Notes on a minibinder for a TusA-family sulfurtransferase

The target was a sulfurtransferase of the TusA family, a group of small proteins that pass sulfur along inside cells. The sequence used may be one domain of a longer protein.

Target sequence: MGEAGEGHGITHRLDVLGFNCPVPVAKTREALEELANGNVLEVLADDPETLQDMPLLIGRGPHALLEVNKEEGEIRFVIEVKA

The site posed a mixed chemical problem. One part was helical, running from L51 to R60, where greasy L51, P55 and L56 sat among polar Q52 and charged D53 and R60. Beside it lay a strand, L65 to K70, which offered its backbone for pairing as well as its side chains. A binder here had to cover the greasy patches, answer the charges and line up a strand of its own, all at once.

The starting point was a minibinder of 63 residues.

Starting binder sequence: SLHINMPNVVAVVDGGTVVIRYKDATDRQMRRALRRILRYMEKNGITKFRMEFEDDEDLPANQ

Predicted structure:
């Protein structure tokens, strides 16, 4: 049971803290494939490679990367599903 | 101030957040832009960015 997301209407959360490339991006892709149009996915990661890999993944597809926030070794991605 | 102006990727700071606008950027172009953007953010203490696809619905695909 997690806290509701802030400011973006988070509907789903994916925790990939502790995982390294390529796992965080692969798990995000899998989650996005199962979500519906208008769902908002929050992804929590700590692999710095996600700062490049996530924008590349999202930029090639229909989904929107609404926010990336990097603080003290944790990175939060907010992705709106467009299906 | 941040001035990333590459052929298919532009980045500006808006309200303390980096906004990346792109259209038809290749993976190589985007990766290069992100490297510069992330370095700028670290040097300037900026912690947030978002991406916006450049929408040209009102313009034809060919010139």
């Amino acid at each position: 049971m997690g806290e509701a997301g802030e400011g973006h209407g988070i509907t789903h959360r994916l925790d990939v803290l502790g995982f390294n490339c390529p796992v965080p991006v692969a798990k995000t892709r899998e989650a996005l494939e199962e979500l519906a149009n208008g769902n908002v996915l929050e992804v929590l990661a700590d692999d710095p490679e996600t700062l490049q890999d996530m924008p590349l993944l999202i930029g090639r597809g229909p989904h929107a990367l609404l926010e990336v926030n990097k603080e003290e070794g944790e990175i939060r991605f907010v992705i709106e599903v467009k299906a | 101030s941040l001035h990333i102006n590459m052929p298919n990727v532009v980045a500006v700071v808006d309200g303390g957040t980096v906004v990346i606008r792109y259209k038809d950027a290749t993976d190589r172009q985007m990766r290069r832009a992100l490297r510069r953007i992330l370095r700028y953010m670290e040097k300037n203490g900026i912690t947030k960015f978002r991406m916006e696809f450049e929408d040209d619905e009102d313009l034809p695909a060919n010139q």

The binder met the target's helical part mainly with its first helix. There D27 paired with target R60, R31 with target D53, and M30, L34 and L38 covered greasy surface. The binder's fourth strand, including F49 and M51, ran along the target strand, with T47 in the loop just before it. Everything reported here, structures and outcomes alike, is what a structure prediction model expects, and real binding may differ.

The first mutation was R35→Q, on the binder's first helix. R35 only grazed target Q52. The variant was predicted to be neutral, so the starting design stayed the best so far. Q35 made the same light contact with Q52. Losing the positive charge probably mattered little because R35 had no charged partner on the target.

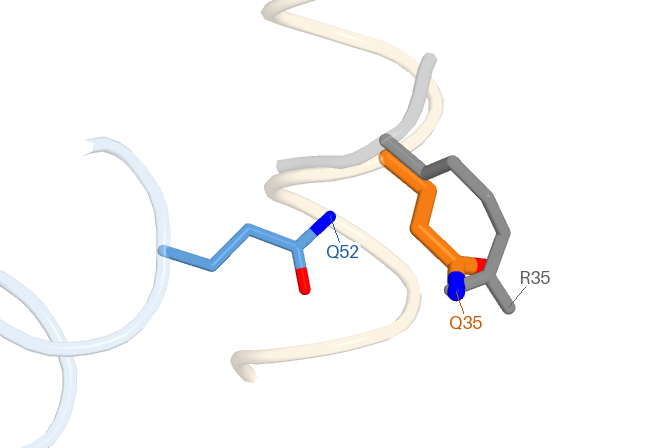
R35→Q on the binder, with target Q52. Throughout, dashed lines are the polar contacts of just the one model drawn; a bond that most other predictions lack is treated as absent in the text.

Next came T47→P, in the loop leading into the fourth strand. T47 hydrogen-bonded to target N69 and also paired with K70, backbone to backbone. The mutation was predicted to be beneficial, and P47 was carried forward in the new best design so far. The bond to N69 was gone, but the backbone pairing with K70 held. Elsewhere, the side chain of Y22 now bonded to the backbone of target G59, and the backbone of A25 bonded to R60. Proline is stiffer than threonine, so a steadier loop may explain the gain.

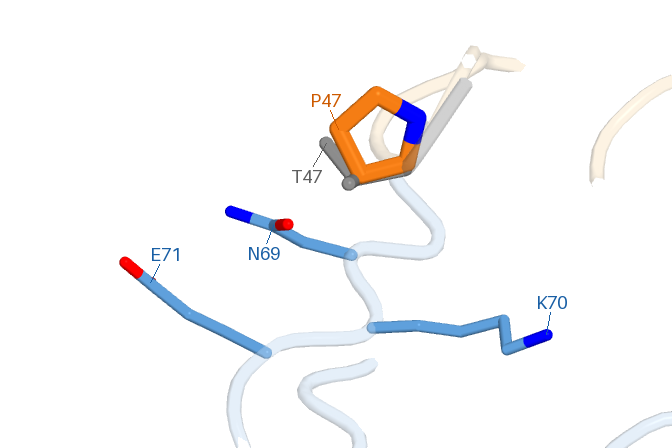
T47→P on the binder, with target N69, K70 and E71.

M51→K changed the fourth strand. M51 lay against target P55 and L65 and paired with L65 through the backbone. By the model, the variant was far less likely to bind, and M51 was kept. The prediction settled on no reliable placement for this variant, so it gave no new contacts to read. The likely problem was a charged lysine where a greasy side chain had covered proline and leucine.

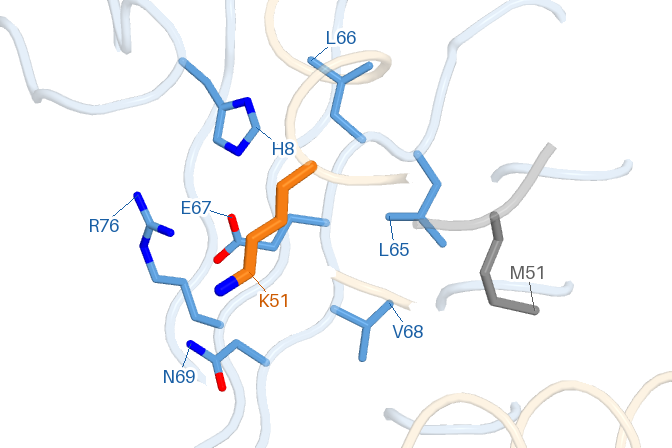
M51→K on the binder, laid onto the earlier design's pose, with target H8, L65, L66, E67, V68, N69 and R76.

A25→E followed, in the loop before the first helix, where the backbone of A25 bonded to target R60. Predicted affinity fell sharply, and the best design so far kept A25. The model could not place this variant with confidence either. Glutamate's negative charge might have been expected to suit R60, but its larger side chain was probably a poor fit where alanine had been.

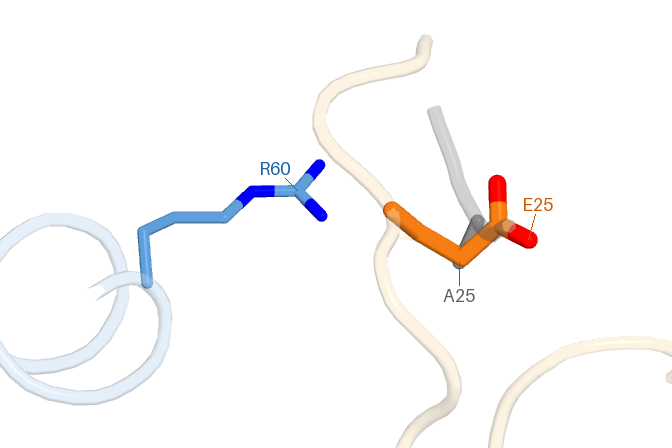
A25→E on the binder, laid onto the earlier design's pose, with target R60.

R35→K returned to the helix position tried first. In the design carrying P47, R35 lay against target Q52. This mutation was predicted to be neutral and was not adopted. K35 still rested on Q52, while a salt bridge between binder K48 and target E67 disappeared. Both residues at 35 are long and positively charged, which fits the lack of change.

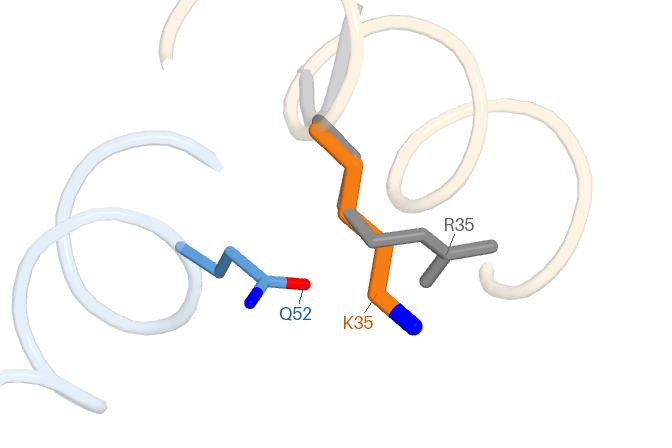
R35→K on the binder, with target Q52.

L34→F enlarged a greasy residue on the same helix, one that leaned on target P55. The model saw essentially no difference in predicted binding, so L34 stayed. F34 reached Q52 and L56 as well as P55, but the K48 salt bridge with E67 was again missing. The extra greasy contact brought no predicted advantage, perhaps because leucine already covered the proline well enough.

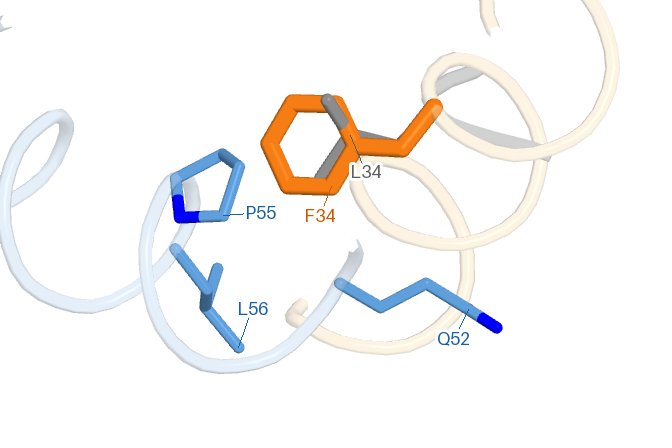
L34→F on the binder, with target Q52, P55 and L56.

Y22→M altered the third strand, where the side chain of Y22 bonded to the backbone of target G59. The mutation was predicted to be strongly deleterious, and Y22 was retained. M22 held no lasting contact with the target. The backbone bond from A25 to R60 was lost too, along with the contact between R35 and Q52 and the salt bridge from K48 to E67. Methionine has no hydroxyl group to replace tyrosine's hydrogen bond, which is probably part of the cost.

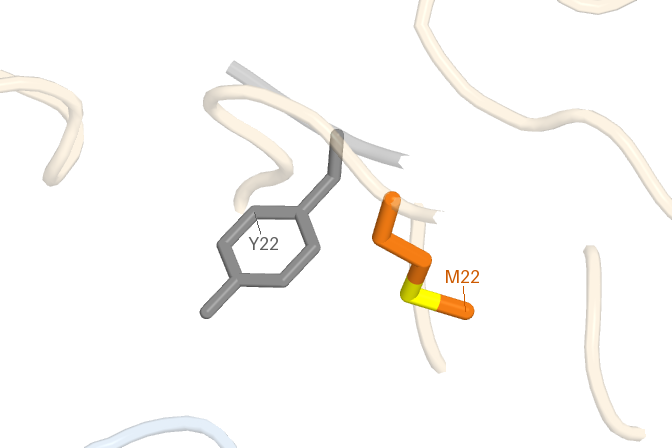
Y22→M, with the old binder laid onto the new pose and no target residue close enough to be drawn.

F49→Y added a hydroxyl group to an aromatic residue in the fourth strand. F49 lay against target V68 and paired with it through the backbone. The variant was more likely to bind, by the model, and Y49 joined P47 in the best design so far. Y49 kept both contacts with V68 and showed no new ones, so the contacts do not explain the gain. Tyrosine's extra polarity may have suited a partly exposed spot, but that is only a guess.

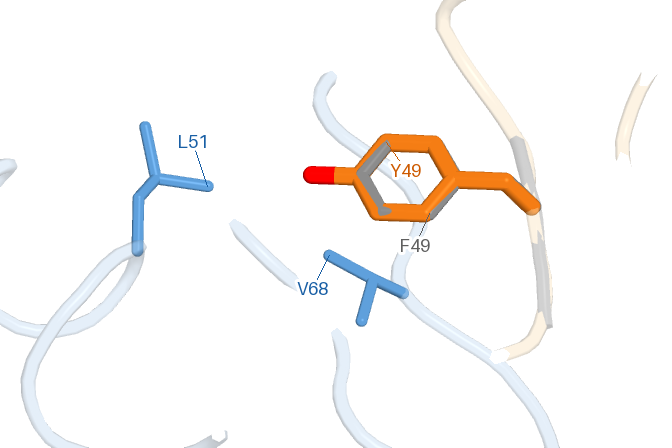
F49→Y on the binder, with target L51 and V68.

R28→E reversed a charge on the first helix, at a residue with no steady contact with the target. Predicted affinity stayed level, and R28 was left in place. E28 made no steady contact either, and its distance from the target probably explains why even a full change of charge had so little effect.

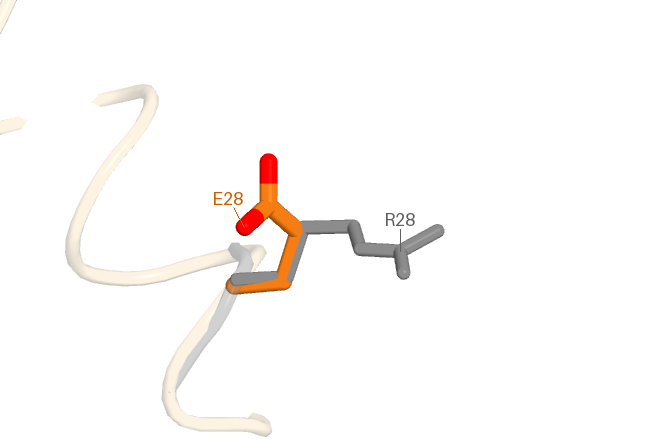
R28→E on the binder, with no target residue close enough to be drawn.

V19→I made a small greasy residue in the third strand slightly larger. V19 did not steadily touch the target. This mutation, too, was predicted to be neutral, and V19 remained. I19 also stayed clear of the target, and the two side chains are alike in character, so little change was to be expected.

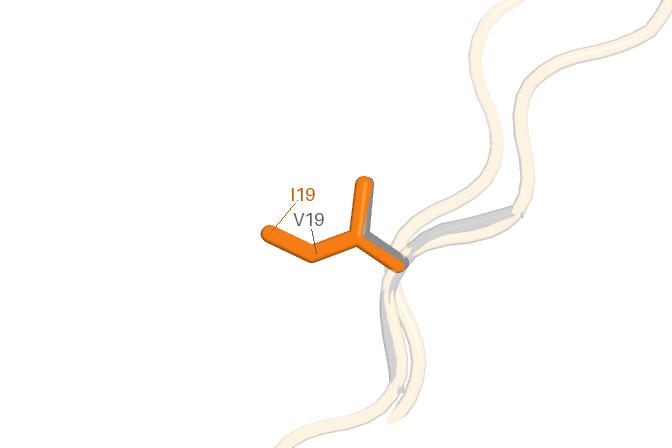
V19→I on the binder, with no target residue close enough to be drawn.

R31→I replaced a charged residue in the middle of the first helix. R31 formed a salt bridge with target D53 and also lay against L56. The model rated the variant far less likely to bind, and R31 stayed. No dependable pose came out of the prediction. Isoleucine could still offer a greasy surface to L56, but it has no charge to answer D53, and that is the probable reason for the loss.

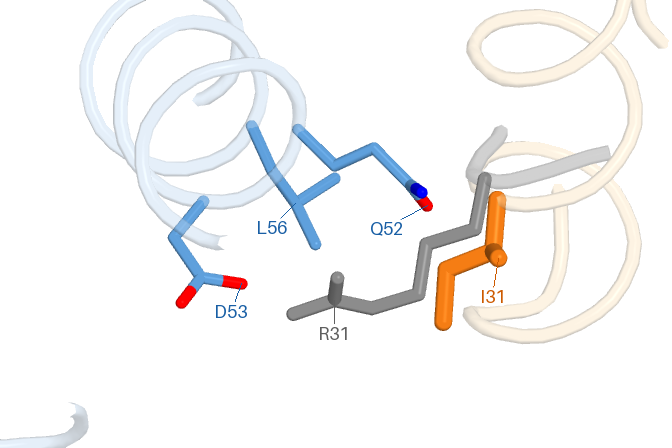
R31→I on the binder, laid onto the earlier design's pose, with target Q52, D53 and L56.

R31→V tested a smaller greasy residue in the same place, again giving up the salt bridge with D53 and the contact with L56. It was predicted to be strongly deleterious, and the best design so far was unchanged. Once more the model found no trustworthy arrangement. Valine, like isoleucine, leaves the negative charge of D53 without its partner.

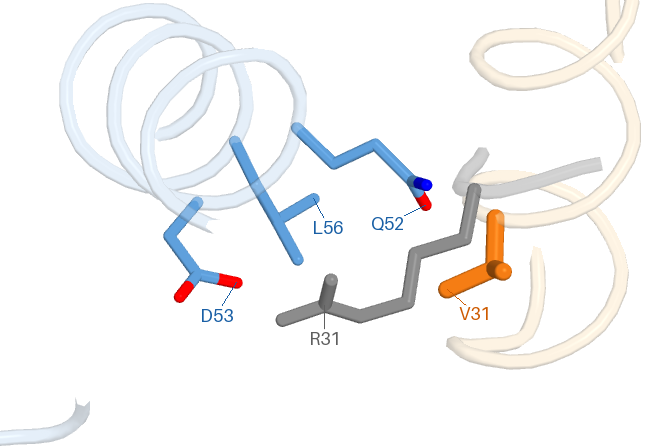
R31→V on the binder, laid onto the earlier design's pose, with target Q52, D53 and L56.

P47→R went back to the loop, where P47 kept only its backbone pairing with target K70. Predicted affinity dropped steeply, and P47 was kept. Yet R47 held that pairing and added a salt bridge with target E71, while Y49 gained contacts with L51 and P55. Against this, Y22 lost its bond to the backbone of G59, and A25 lost its bond to R60. The new salt bridge evidently did not make up for the change, and the loss of proline's stiffness may be part of the reason.

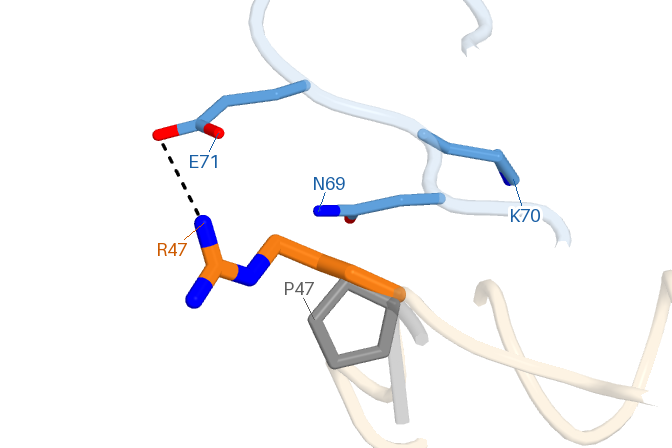
P47→R on the binder, with target N69, K70 and E71.

P47→T restored the starting residue at this position, now alongside Y49. P47 again had only the backbone pairing with K70 to lose. The variant was predicted to be strongly deleterious, so proline stayed. T47 kept the pairing and recovered its hydrogen bond to N69, but the A25 bond to R60, the K48 salt bridge with E67 and a contact between F53 and P55 all vanished. As with arginine, an added side-chain contact did not offset the loss of the stiffer proline, if stiffness is indeed what counted.

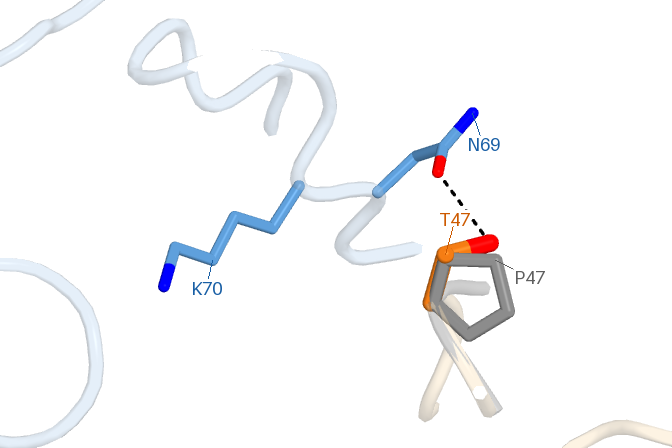
P47→T on the binder, with target N69 and K70.

R31→L put a third greasy side chain in place of the arginine that paired with D53 and touched L56. By the model, binding was again much less likely, and R31 was kept. The prediction offered no firm pose. Leucine shares the shortcoming of isoleucine and valine: it carries no charge for D53.

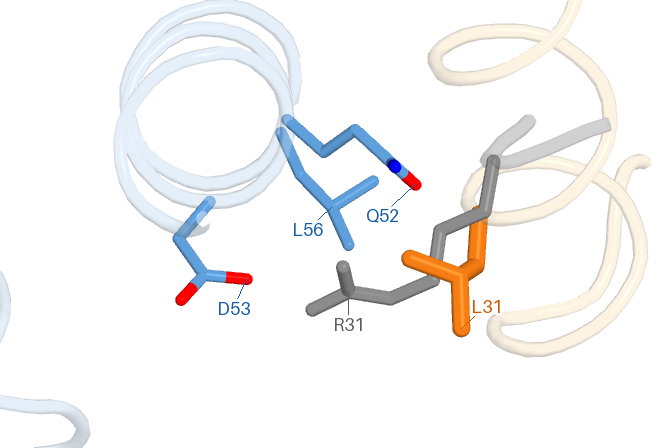
R31→L on the binder, laid onto the earlier design's pose, with target Q52, D53 and L56.

Y49→W exchanged one aromatic residue for a larger one. Y49 lay against target V68 and paired with it along the backbone. The mutation was predicted to be neutral, and Y49 stayed. W49 kept both contacts. M51 now touched V68 as well, while the K48 salt bridge with E67 was lost. Tryptophan is also a broad aromatic residue with some polarity, which may be why the model hardly told the two apart.

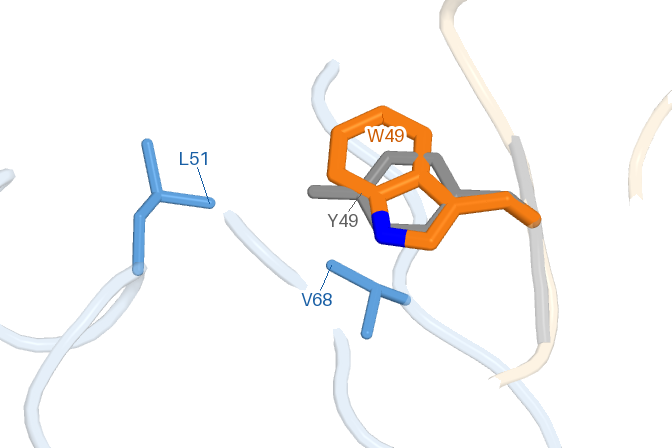
Y49→W on the binder, with target L51 and V68.

The best design overall therefore carried two mutations from the start, T47→P and F49→Y, and was predicted to bind better than the starting binder.

Final binder sequence: SLHINMPNVVAVVDGGTVVIRYKDATDRQMRRALRRILRYMEKNGIPKYRMEFEDDEDLPANQ

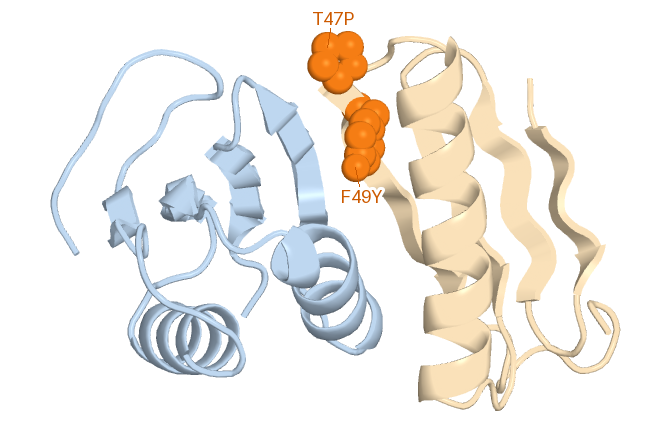
The whole final complex, with the target in pale blue, the binder in pale orange and the side chains that differ from the start as orange spheres.

Taken together, the predictions favor a binder that answers this target's charges and greasy patches separately. At position 31, facing D53, they favor a positive charge: arginine was kept, three greasy replacements were each far worse, and lysine was not tried. At 51, against P55 and L65, they favor a greasy side chain over lysine. At 22, near G59, tyrosine was much preferred to methionine, and at 25, beside R60, small alanine to bulky, charged glutamate.

In the loop at 47, proline was favored over threonine and arginine, even though both of those made more side-chain contacts with the target strand. At 49, against V68, an aromatic residue with some polarity seems to suit: tyrosine was predicted to beat phenylalanine, and tryptophan matched it. Positions 34 and 35 were more forgiving, since leucine or phenylalanine served at the first, and arginine, lysine or glutamine at the second. The single changes tried at 19 and 28, away from the target, made no clear difference. D27, which pairs with R60, and M30 and L38, which cover L56 and L51, also belong to the predicted interface, but none was mutated, so their importance is untested.

What to avoid, on these predictions, is removing the charge that faces D53, placing a charge against the greasy P55 and L65, or giving up proline at 47 for the sake of one more contact.